# A two-helix minibinder against FlbD

The starting design is an 86-residue minibinder that lays two helices across strands and loops of its target, the flagellar protein FlbD from Bacillota. Every structure and binding outcome here is computed, and none is measured.

Target sequence: MILVTALNGKPFYLNPTLIYRIEEMPDTLITLTDGKTLVVTEAAQEVAQRVIEYHTVIHSNQVKT

Starting binder: HNHANSPGGKAVQKELRKTEKPLNKVVDPILGFYDLFLKVRAAYEASGGDPKLKQMMKDIIKIIRALRKIQDKILAVVKALEAMLQ

Folding the sequences together gives this model.
């Protein structure tokens, strides 16, 4: 789960595996795999970085070496 | 003791919640213009780059930016009220 903020200022958790794409227009528009769209206040690069960090933590906990 | 998160604290939180209705009245149109933008962009791509549709996309972004400025002013008022409660 990653933490993001709706346009009304309320934070919510998003399952990053549901993200189809992230665009900046000029708010960050997140398109989900089901076609639903969300608008968040974080910059697109920040959202993408949080997704990267989420996957990095999961891989570190599941590394077979 | 009627300290911290007492009935008075809940009453103040209830009043702050009432400021969400003006925010939603600005946020809901912004979300609607993002939805419109996506539909116009799909038409623009389907048309092979119709410059009238591209101009409409630019105009929708200008409207969104203007509404976001209004929202920012509303948020500044809400934050000032929250600071007064500390």
């Amino acid at each position: 789960m990653i933490l993001v903020t709706a346009l009304n200022g309320k934070p919510f958790y998003l399952n990053p595996t549901l993200i189809y794409r992230i665009e900046e227009m000029p708010d960050t528009l997140i398109t989900l795999t089901d076609g639903k769209t969300l608008v968040v206040t974080e910059a697109a690069q920040e959202v993408a970085q949080r997704v990267i960090e989420y996957h990095t933590v999961i891989h570190s906990n599941q590394v077979k070496t | 003791h009627n300290h911290a998160n007492s009935p008075g604290g809940k009453a103040v939180q209830k009043e702050l919640r009432k400021t969400e209705k003006p925010l939603n009245k600005v946020v809901d149109p912004i979300l609607g213009f993002y939805d419109l933008f996506l539909k116009v962009r799909a038409a623009y791509e389907a048309s092979g780059g119709d410059p009238k549709l591209k101009q409409m996309m630019k105009d929708i972004i200008k409207i969104i930016r203007a509404l976001r400025k209004i929202q920012d002013k509303i948020l500044a008022v809400v934050k000032a009220l929250e600071a007064m409660l500390q």

On binder helix 1, V27 and I30 rest against target L7, and L31 meets target V39. Farther along, Y34 and F37 face the target's M25–D27 loop, while L38 and R41 reach its strands. From helix 2, R65 touches target P26, R68 pairs with target D27, and Q71 hydrogen-bonds to the backbone of target L7.

Each design mutates the running best, initially this binder, and is compared with it.

## Around the target's two loops

Q: Binder Y34 lies against target M25, D27 and V39, hydrogen-bonding to D27 and to the backbone of M25 and D27. What does Y34N do?

A: Computed binding goes down, and the mutation is dropped. The binder cannot be placed reliably. Asparagine can form hydrogen bonds, but probably lacks the reach and packing surface of tyrosine.

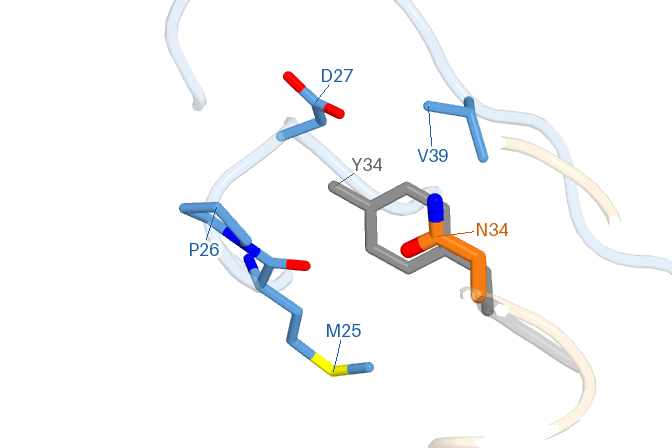
Y34N near target M25, P26, D27 and V39, with the old side chain gray, the new one orange and target residues blue. These views use one predicted model apiece and draw its polar contacts as dashes; the text counts only contacts that most of the models share.

Q: Binder R65 leans on target P26. How does R65K compare?

A: Predicted binding is about the same, so the running best stands. Lysine still meets P26, and binder I61 gains contact with target M25. Either side chain's hydrocarbon stem plausibly suits the proline ring.

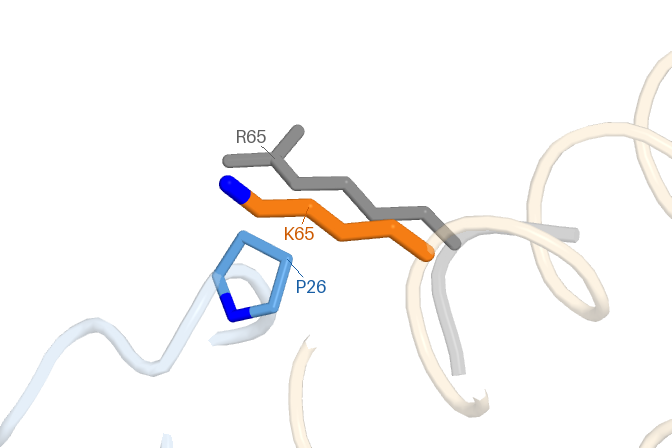
R65K beside target P26.

Q: Binder N24 grazes target N8, R65 touches target P26, and L75 has no regular partner. What follows from N24Q+R65I+L75Y?

A: Computed binding holds roughly level, and the set is not kept. Q24 hydrogen-bonds to target N8, I65 covers target P26, and Y75 remains unengaged. The added hydrogen bond may merely replace one with water.

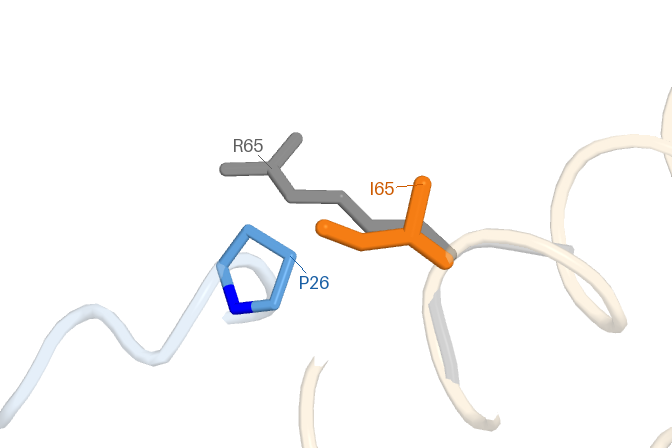
R65I beside target P26.

Q: Y34M puts a flexible, nonpolar chain where the binder's ring meets target M25, D27 and V39. What happens?

A: The design is predicted to bind far more weakly and is discarded. No trustworthy arrangement emerges. Methionine has neither the flat ring nor the hydroxyl, suggesting that nonpolar bulk alone is insufficient.

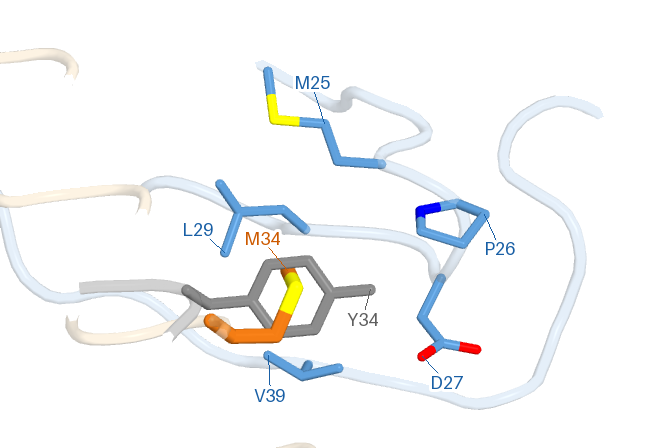
Y34M among target M25, P26, D27, L29 and V39.

Q: The same tyrosine hydrogen-bonds to the acidic target D27. What about Y34R, which brings a positive charge?

A: Computed binding falls sharply, so Y34 stays. The complex is too uncertain to read contacts from. Charge apparently cannot replace a rigid ring with a polar tip, a combination all three substitutes lack.

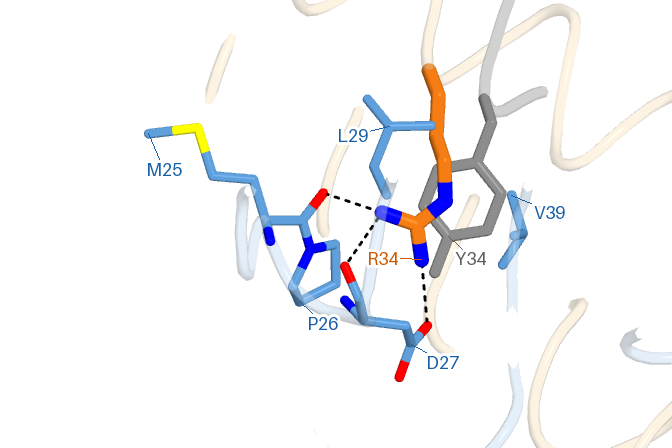
Y34R among target M25, P26, D27, L29 and V39.

Q: Binder N24 only brushes target N8. Does N24R change anything?

A: There is little change in predicted binding, and N24 remains. The arginine finds no lasting partner, so it probably points into solvent.

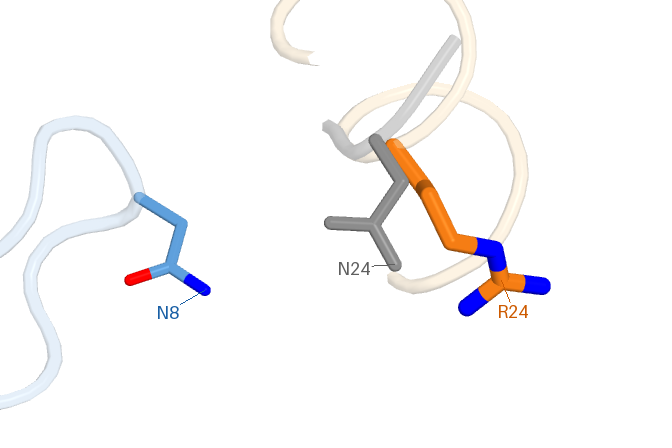
N24R near target N8.

Q: Binder D35 skims target T37, R65 touches target P26, and R68 lies against target D27 in a salt bridge. What does D35K+R65S+R68E do?

A: Computed binding stays about even, and the mutations are left behind. The binder sits differently, with E68 against target L38 and hydrogen-bonded to the backbone of target V39. K35 and S65 make no consistent contact. The new placement may offset the lost salt bridge, so R68 could still matter in the original one.

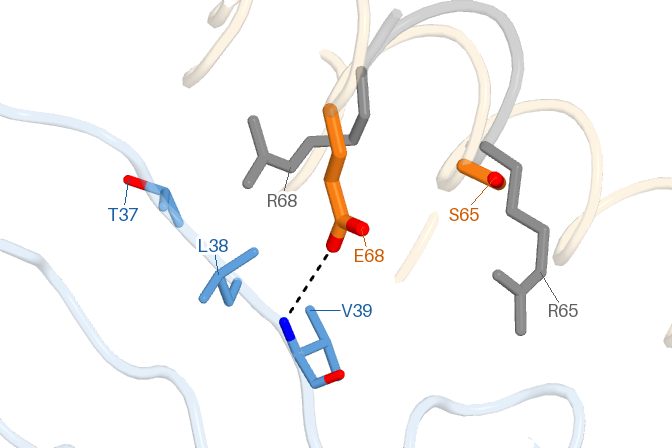
R68E and R65S with target T37, L38 and V39, the old binder overlaid on the new pose.

## The target's strands and their borders

Q: Binder R41 forms a salt bridge with target E23, close to the positive target R21. Binder I61 lightly touches target M25 and P26, and L75 is unengaged. How does R41N+I61L+L75Y fare?

A: It is predicted to bind more weakly and is set aside. No dependable placement is found. Losing the salt bridge is a plausible cause, but the three mutations cannot be separated here.

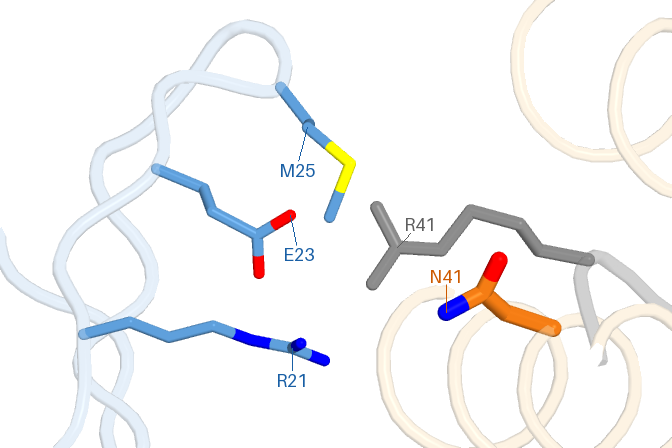
R41N near target R21, E23 and M25.

Q: Binder P29 and K79 have no regular target contact, while R65 rests on target P26. What comes of P29V+R65I+K79R?

A: Computed binding goes up, and all three mutations enter the running best. I65 keeps the P26 contact, V29 and R79 stay unengaged, and binder L31 now also reaches target L7. Removing a proline may steady helix 1, since proline cannot donate a backbone hydrogen bond. No single mutation can be credited, however.

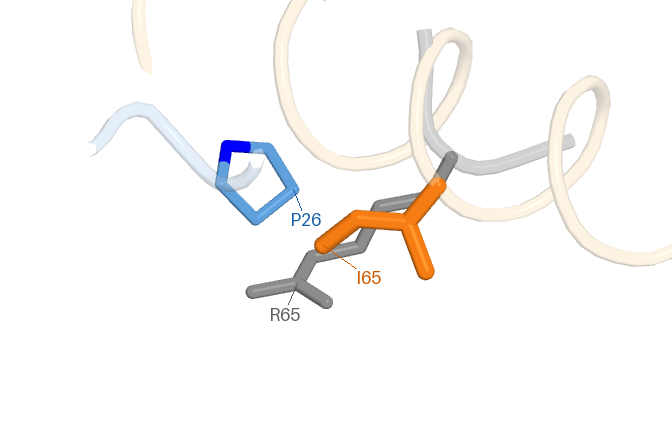
R65I next to target P26.

Q: Binder D28 lacks a steady partner, L31 contacts target L7 and V39, and R41 pairs with target E23. What is the effect of D28K+L31I+R41K?

A: Predicted binding drops steeply, and the running best is unchanged. The binder's position becomes uncertain. Isoleucine branches closer to the backbone than leucine, and lysine lacks arginine's broad hydrogen-bonding tip. Either difference, or the charge reversal at 28, could be responsible.

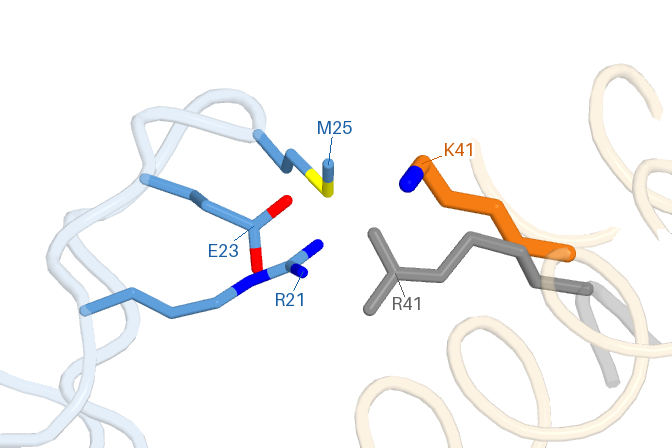
R41K near target R21, E23 and M25.

Q: L31F enlarges the binder side chain that touches target L7 and V39. What results?

A: Computed binding goes down, so leucine stays. F31 retains target V39 but loses target L7. The rigid ring probably fits this spot less well than leucine does.

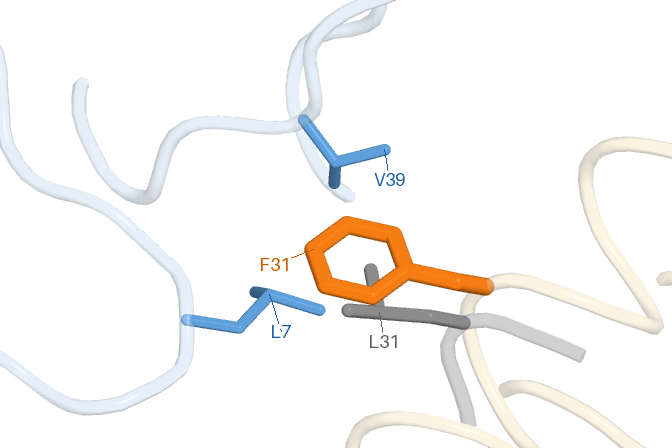
L31F with target L7 and V39.

Q: Binder R41 sits near both target E23, which attracts it, and target R21, which repels it. What if R41L removes the charge?

A: Much weaker binding is predicted, and the mutation is dropped. There is no reliable complex to inspect. The salt bridge seems to be worth more than any relief from repulsion.

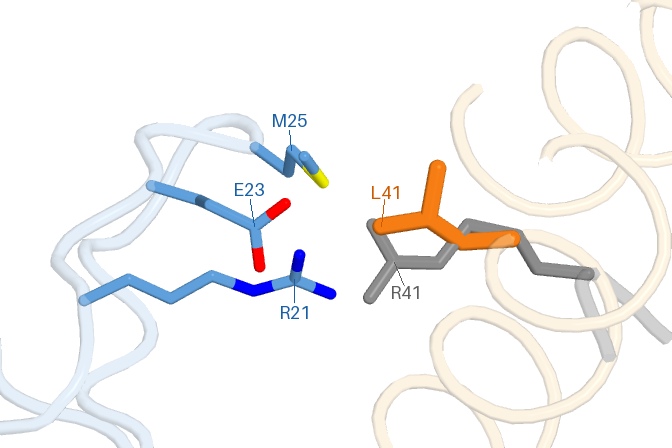
R41L near target R21, E23 and M25.

Q: What about R41I, which replaces that same partner of target E23 with a differently branched side chain?

A: Computed binding again goes down a long way, and R41 stays. The placement is unresolved here too. The similar results suggest that a nonpolar group suits this charged patch poorly, whatever its branching.

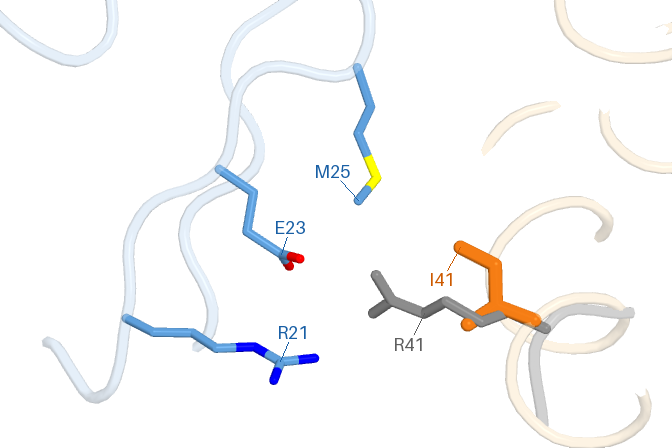
R41I near target R21, E23 and M25.

## Along binder helix 2

Q: In the running best, binder I61 sits against target M25. What does I61F do?

A: The design is predicted to bind more weakly and is not kept. F61 touches both target M25 and P26, so the contacts do not explain the decline. The larger ring might crowd the loop.

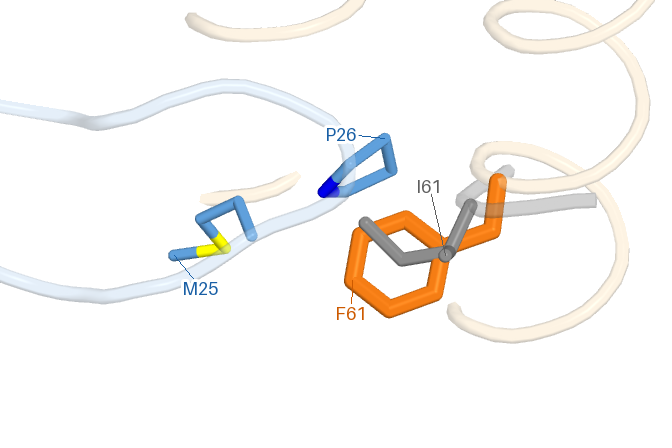
I61F beside target M25 and P26.

Q: Binder K54 makes no lasting target contact. Does reversing its charge with K54E matter?

A: Computed binding is essentially unchanged, and K54 is retained. E54 also has no partner, probably because the position lies too far from the target.

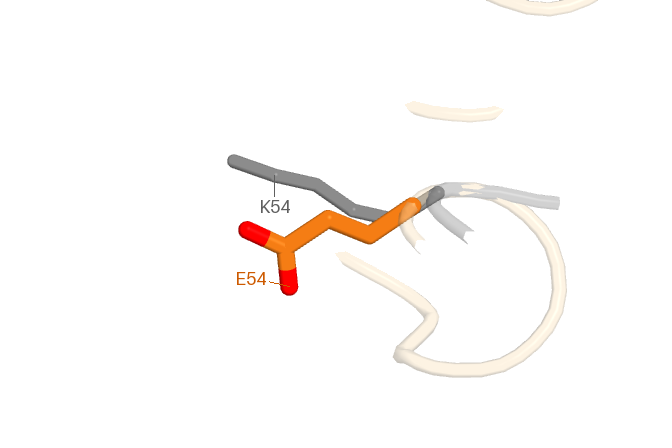
K54E, with no target residue close enough to draw.

Q: Binder Q71 now only grazes target L7. What happens when Q71N shortens it?

A: The design is predicted to bind more tightly and becomes the running best. N71 hydrogen-bonds to the backbone of target L7. Elsewhere, binder L23 meets target N8, binder N24 hydrogen-bonds to it, and binder L75 reaches target G9. Binder L31 lets go of target L7, and binder L38 of target T37. The shorter amide may let both helices settle closer around target N8.

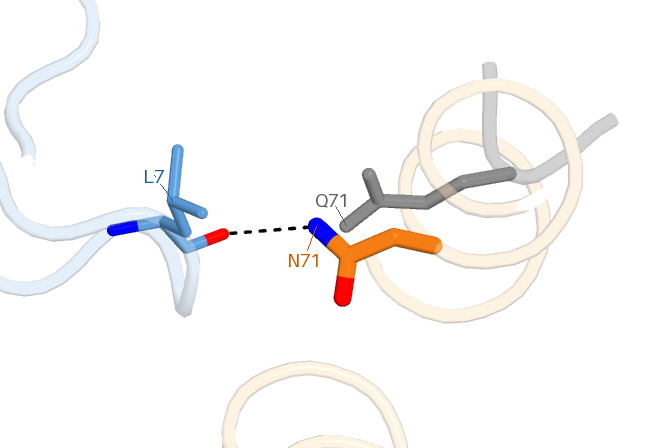
Q71N beside target L7.

## Binder helix 1 and its surroundings

Q: Binder R41 still pairs with target E23, near target R21. How does the charge reversal R41E fare?

A: Computed binding goes down, so arginine remains. E41 forms no steady contact, even with target R21. The likely cost is again the missing salt bridge to E23.

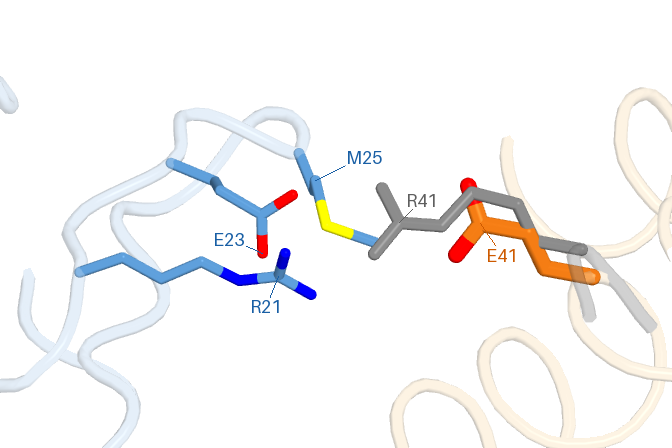
R41E near target R21, E23 and M25.

Q: Binder L38 contacts target L29, R41 pairs with target E23, and L75 covers target G9. What does L38F+R41L+L75N bring?

A: Predicted binding is far weaker, and the set is discarded. No convincing placement appears. R41L alone causes a large drop in an earlier design and may suffice here, so little can be concluded about the other two.

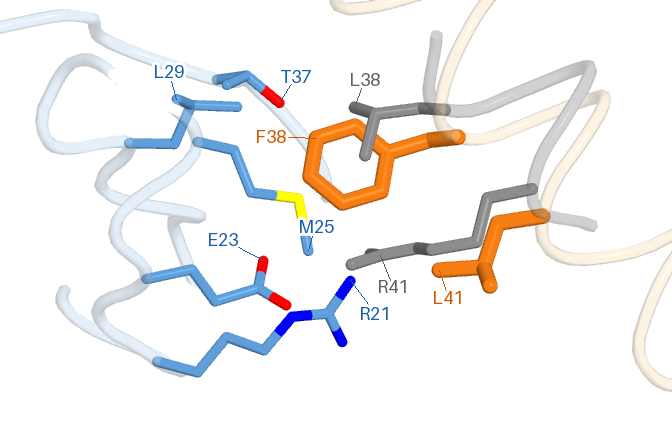
L38F and R41L with target R21, E23, M25, L29 and T37.

Q: Binder P22 lies in helix 1 without a regular target partner. What does P22V do?

A: Computed binding goes up, and the mutation is carried forward. V22 has no steady contact either, so direct packing does not explain the gain. Replacing proline may regularize the helix beside binder L23 and N24, which face target N8.

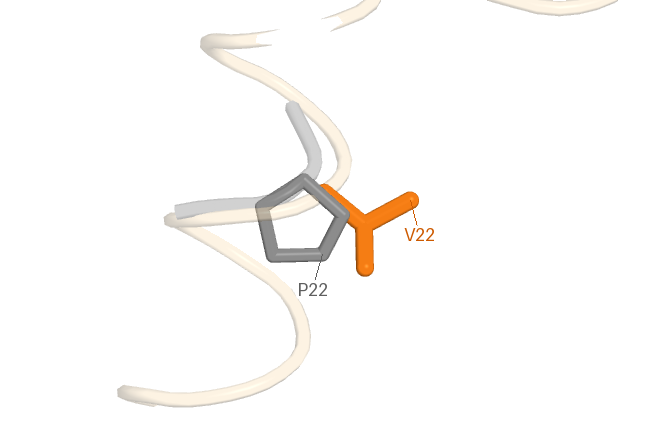
P22V, with no target residue close enough to draw.

## The whole interface

The best design overall carries P22V+P29V+R65I+Q71N+K79R. It is predicted to bind far more tightly than the starting design, and its interface is modelled with confidence.

Final binder: HNHANSPGGKAVQKELRKTEKVLNKVVDVILGFYDLFLKVRAAYEASGGDPKLKQMMKDIIKIIIALRKINDKILAVVRALEAMLQ

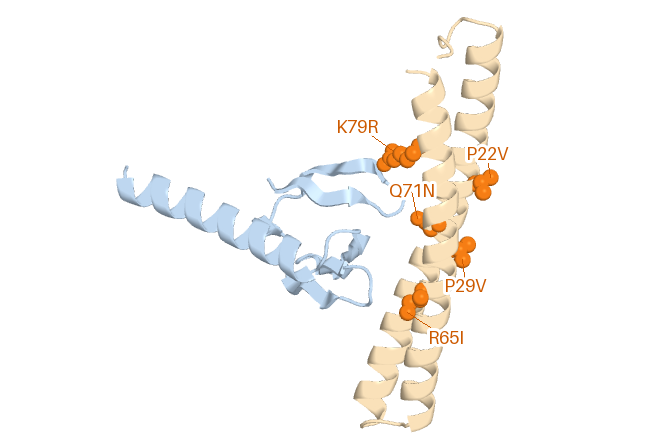
The final complex, with the target pale blue, the binder pale orange and side chains that differ from the start as orange spheres.

The predictions favor two binder anchors above all. Position 34 calls for tyrosine, whose ring and hydroxyl combine packing with hydrogen bonds at the target's M25–D27 loop. Position 41 calls for arginine paired with target E23, despite the nearby target R21.

Around these, the favored design offers nonpolar side chains: V27 and I30 for target L7, L31 for target V39, L38 for target L29, and F37 and I61 for target M25. Position 65, facing target P26, appears tolerant, and R68 keeps its salt bridge to target D27. At target L7–G9, the predictions prefer the short amide of binder N71. In the final model, binder L23, N24 and L75 also contact this stretch, and R79 hydrogen-bonds to the backbone of target G9.

The predictions argue against replacing either anchor, especially with a nonpolar side chain, and against phenylalanine at binder positions 31 and 61. They also favor avoiding proline within helix 1, directly at position 22 and more tentatively at 29, where valine arrives together with other mutations.